Interviewer: A histidine in a loop, with several binder side chains gathered around it, marks this site on a dienelactone hydrolase domain-containing protein.

The target sequence is: MVNFAKDIEHSIIIPLAEAELNGILHIPQECRGMVLFAHGSGSSRLSIRNQHVARILNKAKLATLLFDLLTPEEDAIDNFTREFRFDIPFLASRLLDTTYWCSDELGNYHLNFGYFGASTGGGAAIVAAAKAPELIKAVVSRGGRPDLATESLPRLKAPTLLIVGGNDEVVIGMNEEAMAQMNCEKKLEIVPGATHLFEEPGALDIVANLAKLWFMQYLI

The starting design, a 66-residue minibinder, is: RMPRSELIFVILDMIEYIQDNTPGGDDFLRAATKNQGEGFQTVLNTLSYEELEAVYDLLDEIIKSQ

Modelled complex:
Amino acid sequence: MVNFAKDIEHSIIIPLAEAELNGILHIPQECRGMVLFAHGSGSSRLSIRNQHVARILNKAKLATLLFDLLTPEEDAIDNFTREFRFDIPFLASRLLDTTYWCSDELGNYHLNFGYFGASTGGGAAIVAAAKAPELIKAVVSRGGRPDLATESLPRLKAPTLLIVGGNDEVVIGMNEEAMAQMNCEKKLEIVPGATHLFEEPGALDIVANLAKLWFMQYLI
Amino acid sequence: RMPRSELIFVILDMIEYIQDNTPGGDDFLRAATKNQGEGFQTVLNTLSYEELEAVYDLLDEIIKSQ
Repeated sequence: MVNFAKDIEHSIIIPLAEAELNGILHIPQECRGMVLFAHGSGSSRLSIRNQHVARILNKAKLATLLFDLLTPEEDAIDNFTREFRFDIPFLASRLLDTTYWCSDELGNYHLNFGYFGASTGGGAAIVAAAKAPELIKAVVSRGGRPDLATESLPRLKAPTLLIVGGNDEVVIGMNEEAMAQMNCEKKLEIVPGATHLFEEPGALDIVANLAKLWFMQYLI
Repeated sequence: RMPRSELIFVILDMIEYIQDNTPGGDDFLRAATKNQGEGFQTVLNTLSYEELEAVYDLLDEIIKSQ
């Protein structure tokens, strides 16, 4: 069987039943956990912000998969219509299908799975995790839209960390309202001085370290 | 009419896309908005709705031209 060399990034194709998705896979030595990234609206596996977080998780011995929720053809359509990027149930199904593929292909690594969702990807991550409570052990949302998860919020079992910038007041409110509907272990972390994109010096490092500690706690 | 906060979020997503995918895109975005190192949301929060629509239209054209 194909075995992925450890401690390097692999460009891969993820073969789902009705789509092939591009991904970037990294498996550290002696990892016990894996984090799949649900990118935000209009983003991709090439997100500079998500890649920064992933590298910090990899140093903490967490495997990571960054991947495109859309095929190149779907992405081209979405750039004009924006129909896919806000279709949360569709994006969540892509994330969940990709997770099942990882569970099958990487079964010999015995990995515990978690999700890191950015912006709209946070909503998709919650919906997907709510549908697979035995498989998804933790969720982290960065500047996210957990409100888009709607009826999935009370059903989510996975411990969930919501990270929001302190100067992102509208998004704070959205995350507080969503958190009030959740029944899982949950936490809201406010990053002082940060805005929606966490561009301020040190802000994204704070996000990455909060995510790392959360995933280490629940994915071991 | 889209609420102002939703328009800002759409614009921030477009900014992130350009930063990730357009060579020189970050420099262009900062020049076009006169952003000298501030977070883009801080700059967008100072704009009128009409100015935000103009920014949206400009970024939309850039993204669709790629």

How do they meet?

Designer: The structures and all effects on binding are computed predictions, not measurements. The binder's first helix lies against that histidine, target His196, and reaches target Ser41, Arg49 and Leu197. Its third helix meets the loop around target Thr195, and its fourth meets target Phe80 and Arg82. Each variant is compared with the parent, the best design so far.

Interviewer: Binder Asp20 rests against target Ser47 and hydrogen-bonds to the Ile48 backbone. What does Asp20→Lys do?

Designer: It is predicted to weaken binding greatly, and no reliable complex emerges. A short carboxylate probably suits this backbone site, whereas lysine is long, positive and unable to accept a hydrogen bond.

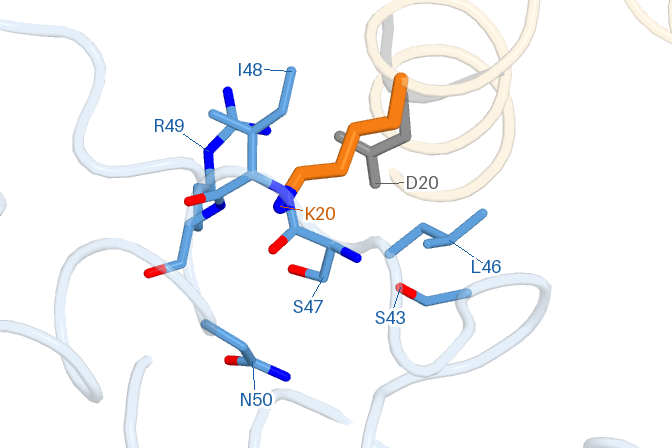
Asp20→Lys laid onto the parent's pose, with the old side chain gray, the new one orange, and target residues including Ser47, Ile48 and Arg49 blue. Each close-up shows one of several predicted models, with close polar atoms joined by dashes; the discussion ignores those that don't recur across predictions.

Interviewer: Binder Ile15 grazes target Leu197, while Glu16 lies against Leu197 and forms a salt bridge with target Arg49. What about Ile15→Met + Glu16→Asp?

Designer: Predicted affinity is much lower, and the binder's placement is uncertain. Aspartate keeps the charge but may be too short to bridge well, though the methionine could also be responsible.

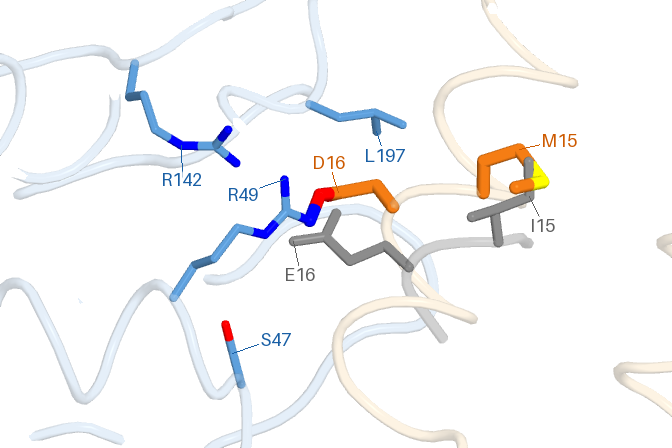
Ile15→Met + Glu16→Asp, with target Arg49, Arg142 and Leu197.

Interviewer: And Ile15→Phe + Glu16→Ala, at the same positions beside target Leu197 and Arg49?

Designer: That scores far below the parent. Phe15 finds no lasting contact, Ala16 touches Leu197 but loses Arg49, and binder Leu12 slips off Leu197. The missing salt bridge is a plausible cause, but the edits cannot be separated.

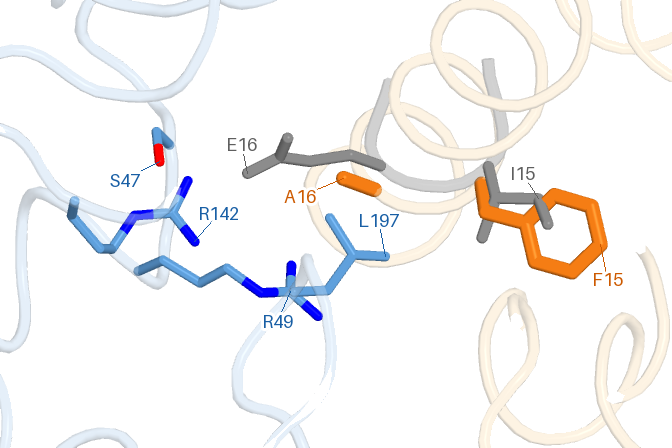
Ile15→Phe + Glu16→Ala, with target Arg49, Arg142 and Leu197.

Interviewer: Ile62, in the binder's fourth helix, makes no stable target contact. How does Ile62→Leu fare?

Designer: It is predicted to be neutral, so the parent stays. Leucine also remains off the interface. A salt bridge from binder Arg30 to target Glu199 disappears, which suggests that this pair contributes little.

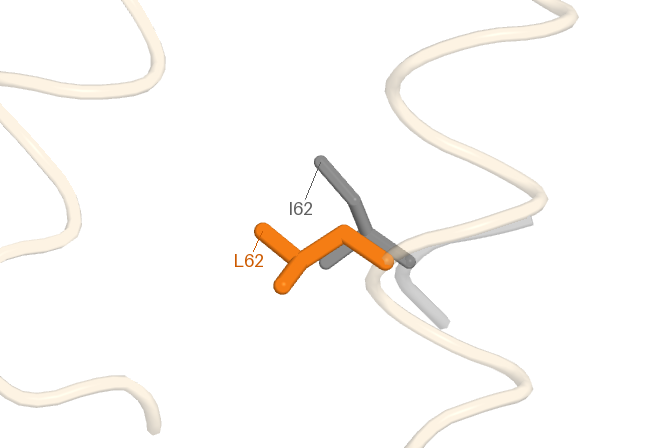
Ile62→Leu, with no target residue close enough to draw.

Interviewer: Gly39, in a binder loop, only brushes target Thr195, Glu199 and Glu200. What happens with Gly39→Ala?

Designer: It is predicted to strengthen binding, and this variant becomes the parent. Ala39 settles against Thr195 and Glu199. Its methyl group probably fills a small gap, and it may also make the loop less flexible.

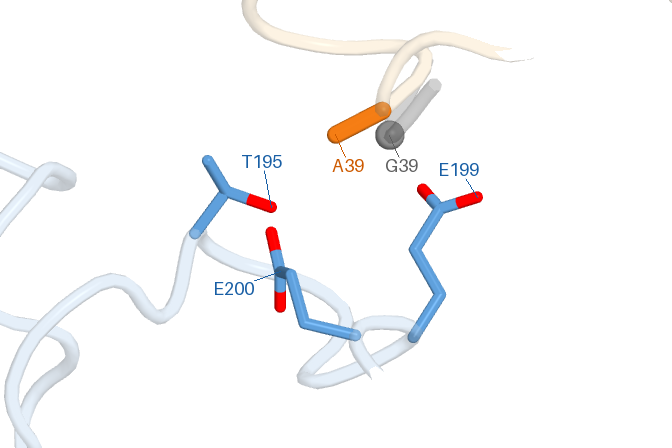
Gly39→Ala, with target Thr195, Glu199 and Glu200.

Interviewer: Gln41, in the binder's third helix, lies against target Thr195 and His196, hydrogen-bonding to Asp168 and the His196 backbone. What about Gln41→Ser?

Designer: Predicted affinity is far lower. Serine hardly reaches Thr195 and His196, and binder Ala39 loses target Glu199. New contacts from binder Phe9 to target Arg145 and binder Tyr17 to target Gly42 do not compensate. Glutamine's length seems necessary to deliver its hydrogen bonds.

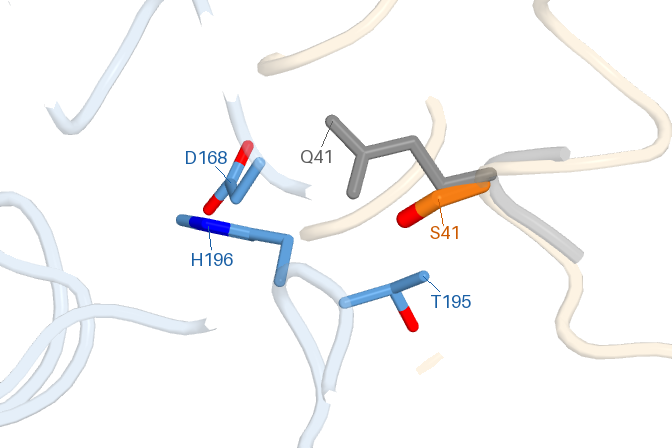
Gln41→Ser, with target Asp168, Thr195 and His196.

Interviewer: Binder Leu12 sits on target His196 and Leu197, with Ile15 at the edge of that patch. What does Leu12→Phe + Ile15→Leu give?

Designer: The pair is predicted to be strongly deleterious, leaving no dependable bound arrangement. A rigid ring may not fit where leucine does, although the edit at position 15 could contribute.

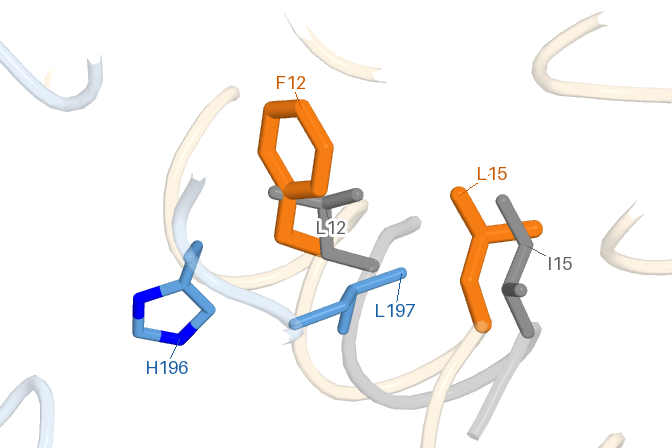
Leu12→Phe + Ile15→Leu, with target His196 and Leu197.

Interviewer: Take Glu16→Met + Ala39→Phe. The glutamate pairs with target Arg49, and the alanine touches target Thr195 and Glu199.

Designer: This variant scores far below the parent, and the binder shifts. Met16 touches target Arg49, His196 and Leu197 without a salt bridge, while Phe39 has no steady partner. Binder Phe9 trades target Val170 for Ser119 and Thr120, binder Leu12 and Asp13 lose packing, and binder Glu6 approaches the like-charged target Asp147. Lost charge at 16, added bulk at 39, or both could explain it.

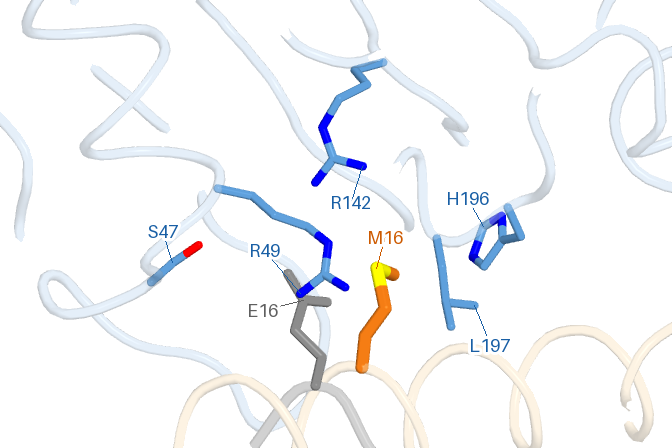
Glu16→Met, with target Arg49, His196 and Leu197.

Interviewer: Binder Phe9 nestles against target Val170, Val171 and His196, and binder Glu38, in a loop, skims target Glu199. What about Phe9→Lys + Glu38→Asp?

Designer: Together they are predicted to weaken binding sharply. Lys9 touches target Arg145 and Val171, Asp38 holds no contact, and binder Asp13 loses its hydrogen bond to target Ser41. Taking a ring off a hydrophobic patch and putting a positive charge near arginine is a likely cost, though neither edit is isolated.

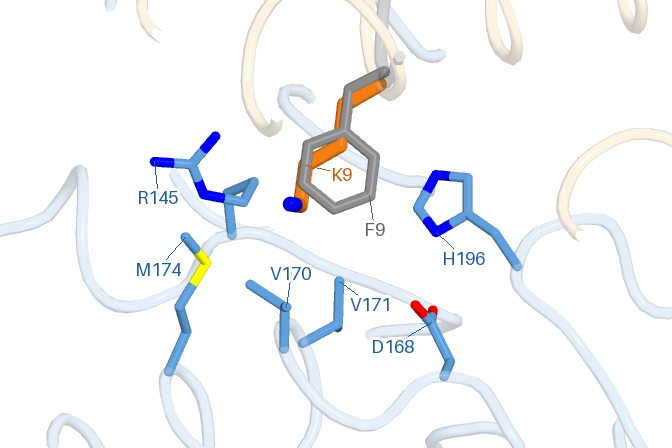
Phe9→Lys, with target Arg145, Val170, Val171 and His196.

Interviewer: Binder Asp13 both touches and hydrogen-bonds to target Ser41. How does Asp13→Val compare?

Designer: Its predicted affinity is much lower, and the binder cannot be placed with confidence. Valine's branched, nonpolar side chain offers no hydrogen bond, so it probably leaves a polar spot unsatisfied.

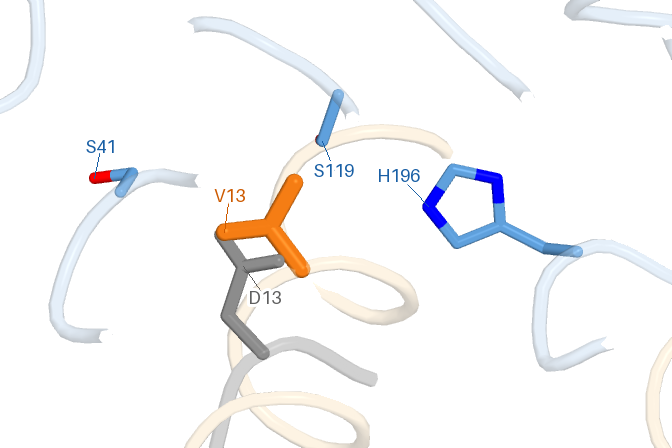
Asp13→Val, with target Ser41, Ser119 and His196.

Interviewer: Neither Leu58 nor Ile62, in the binder's fourth helix, keeps contact with the target. What does Leu58→Lys + Ile62→Leu do?

Designer: It is predicted to be beneficial, and both edits join Ala39 in the parent. Neither new residue engages the target, so contacts don't explain the gain. Ile62→Leu alone is neutral in an earlier parent, which points to the lysine or the combination.

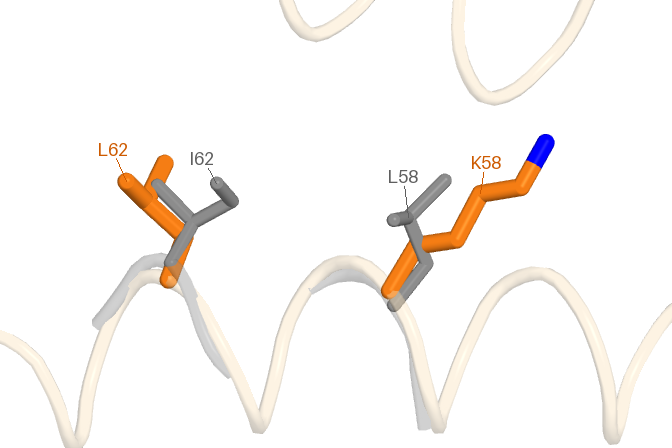
Leu58→Lys + Ile62→Leu, with no target residue near enough to show.

Interviewer: Asp27, in the binder's second helix, has no regular target partner. What about Asp27→Glu?

Designer: It scores about level with the parent and is not kept. Glu27 also stays clear of the target. Binder Lys64 loses its contact with target Phe80, apparently at little cost.

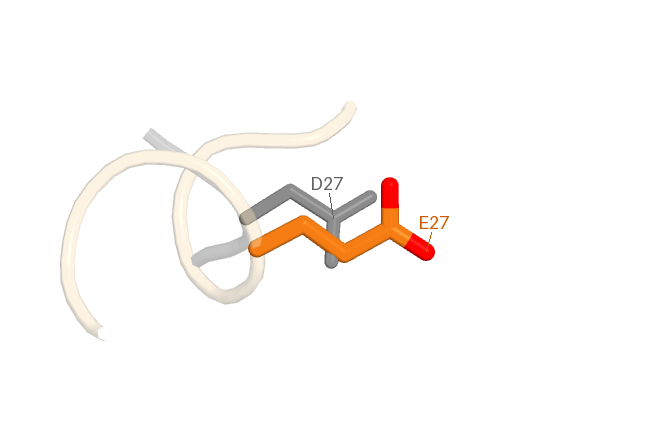
Asp27→Glu, with no target residue within drawing range.

Interviewer: Its neighbour, binder Asp26, is also off the interface. And Asp26→Glu?

Designer: Predicted affinity is essentially unchanged, so the parent stands. Glu26 gains no partner, while binder Glu16 loses its packing against target Arg49 and a salt bridge that the parent makes to target Arg142. Those particular contacts may be dispensable.

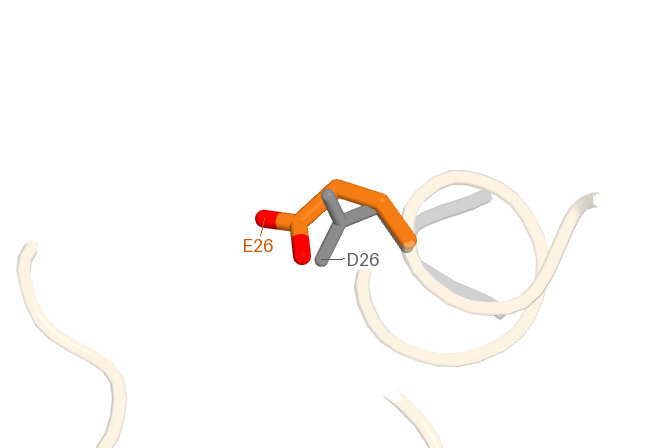
Asp26→Glu, with no target residue close enough to draw.

Interviewer: Ala54, in the binder's fourth helix, makes no lasting target contact. What happens with Ala54→Lys?

Designer: The edit is predicted to be neutral and is not carried forward. Lys54 does not engage the target either. Binder Asp20 gains contact with target Leu46 and binder Ala39 loses target Glu199, changes that seem minor or offsetting.

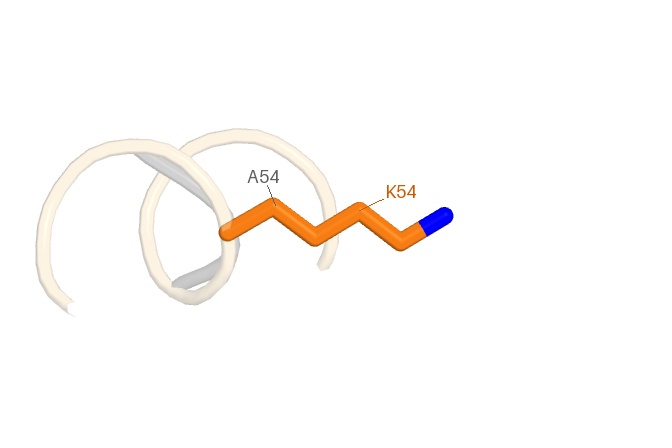
Ala54→Lys, with no target residue near enough to show.

Interviewer: What about Asp20→Gln, where the binder's aspartate meets target Ser47 and the Ile48 backbone?

Designer: That scores far below the parent. Gln20 instead touches target Ser43 and Leu46, hydrogen-bonding to Ser43 and the Ser47 backbone. Binder Tyr17 gains target Gly42, and binder Glu16 loses its bridge to target Arg142. Taken with the lysine variant, this suggests that a short, negative side chain at the Ile48 backbone is worth more than other hydrogen bonds nearby.

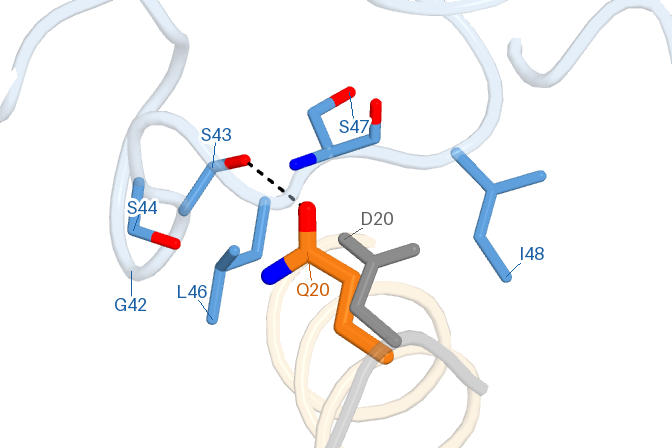
Asp20→Gln, with target Ser43, Leu46, Ser47 and Ile48.

Interviewer: Which design comes out best overall?

Designer: The one carrying Gly39→Ala + Leu58→Lys + Ile62→Leu. Its predicted affinity is far higher than the starting design's, and its interface is modelled with confidence.

Its sequence is: RMPRSELIFVILDMIEYIQDNTPGGDDFLRAATKNQGEAFQTVLNTLSYEELEAVYDKLDELIKSQ

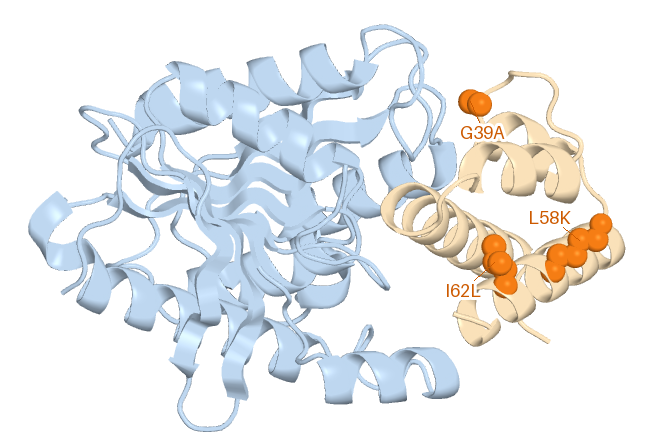
The whole final complex, with the target pale blue, the binder pale orange and the side chains that differ from the start as orange spheres.

Interviewer: So what does this target want from a binder?

Designer: The predictions favor a first helix that combines hydrophobic packing with well-placed acids. Single edits support binder Asp13 at target Ser41 and binder Asp20 at the target's Ile48 backbone. Paired edits suggest, less firmly, an aromatic ring at binder position 9 against target Val170 and Val171, leucine at 12 against target His196 and Leu197, and glutamate at 16 reaching target Arg49.

Beside the target's Thr195 loop, they favor a small alanine at binder position 39 and a glutamine at 41 long enough to hydrogen-bond to target Asp168 and His196. Away from the interface, they favor binder Lys58 together with Leu62. They argue against shortening the polar side chains that span the interface or removing the first helix's contacting acids, and possibly against bulky rings at 12 or 39.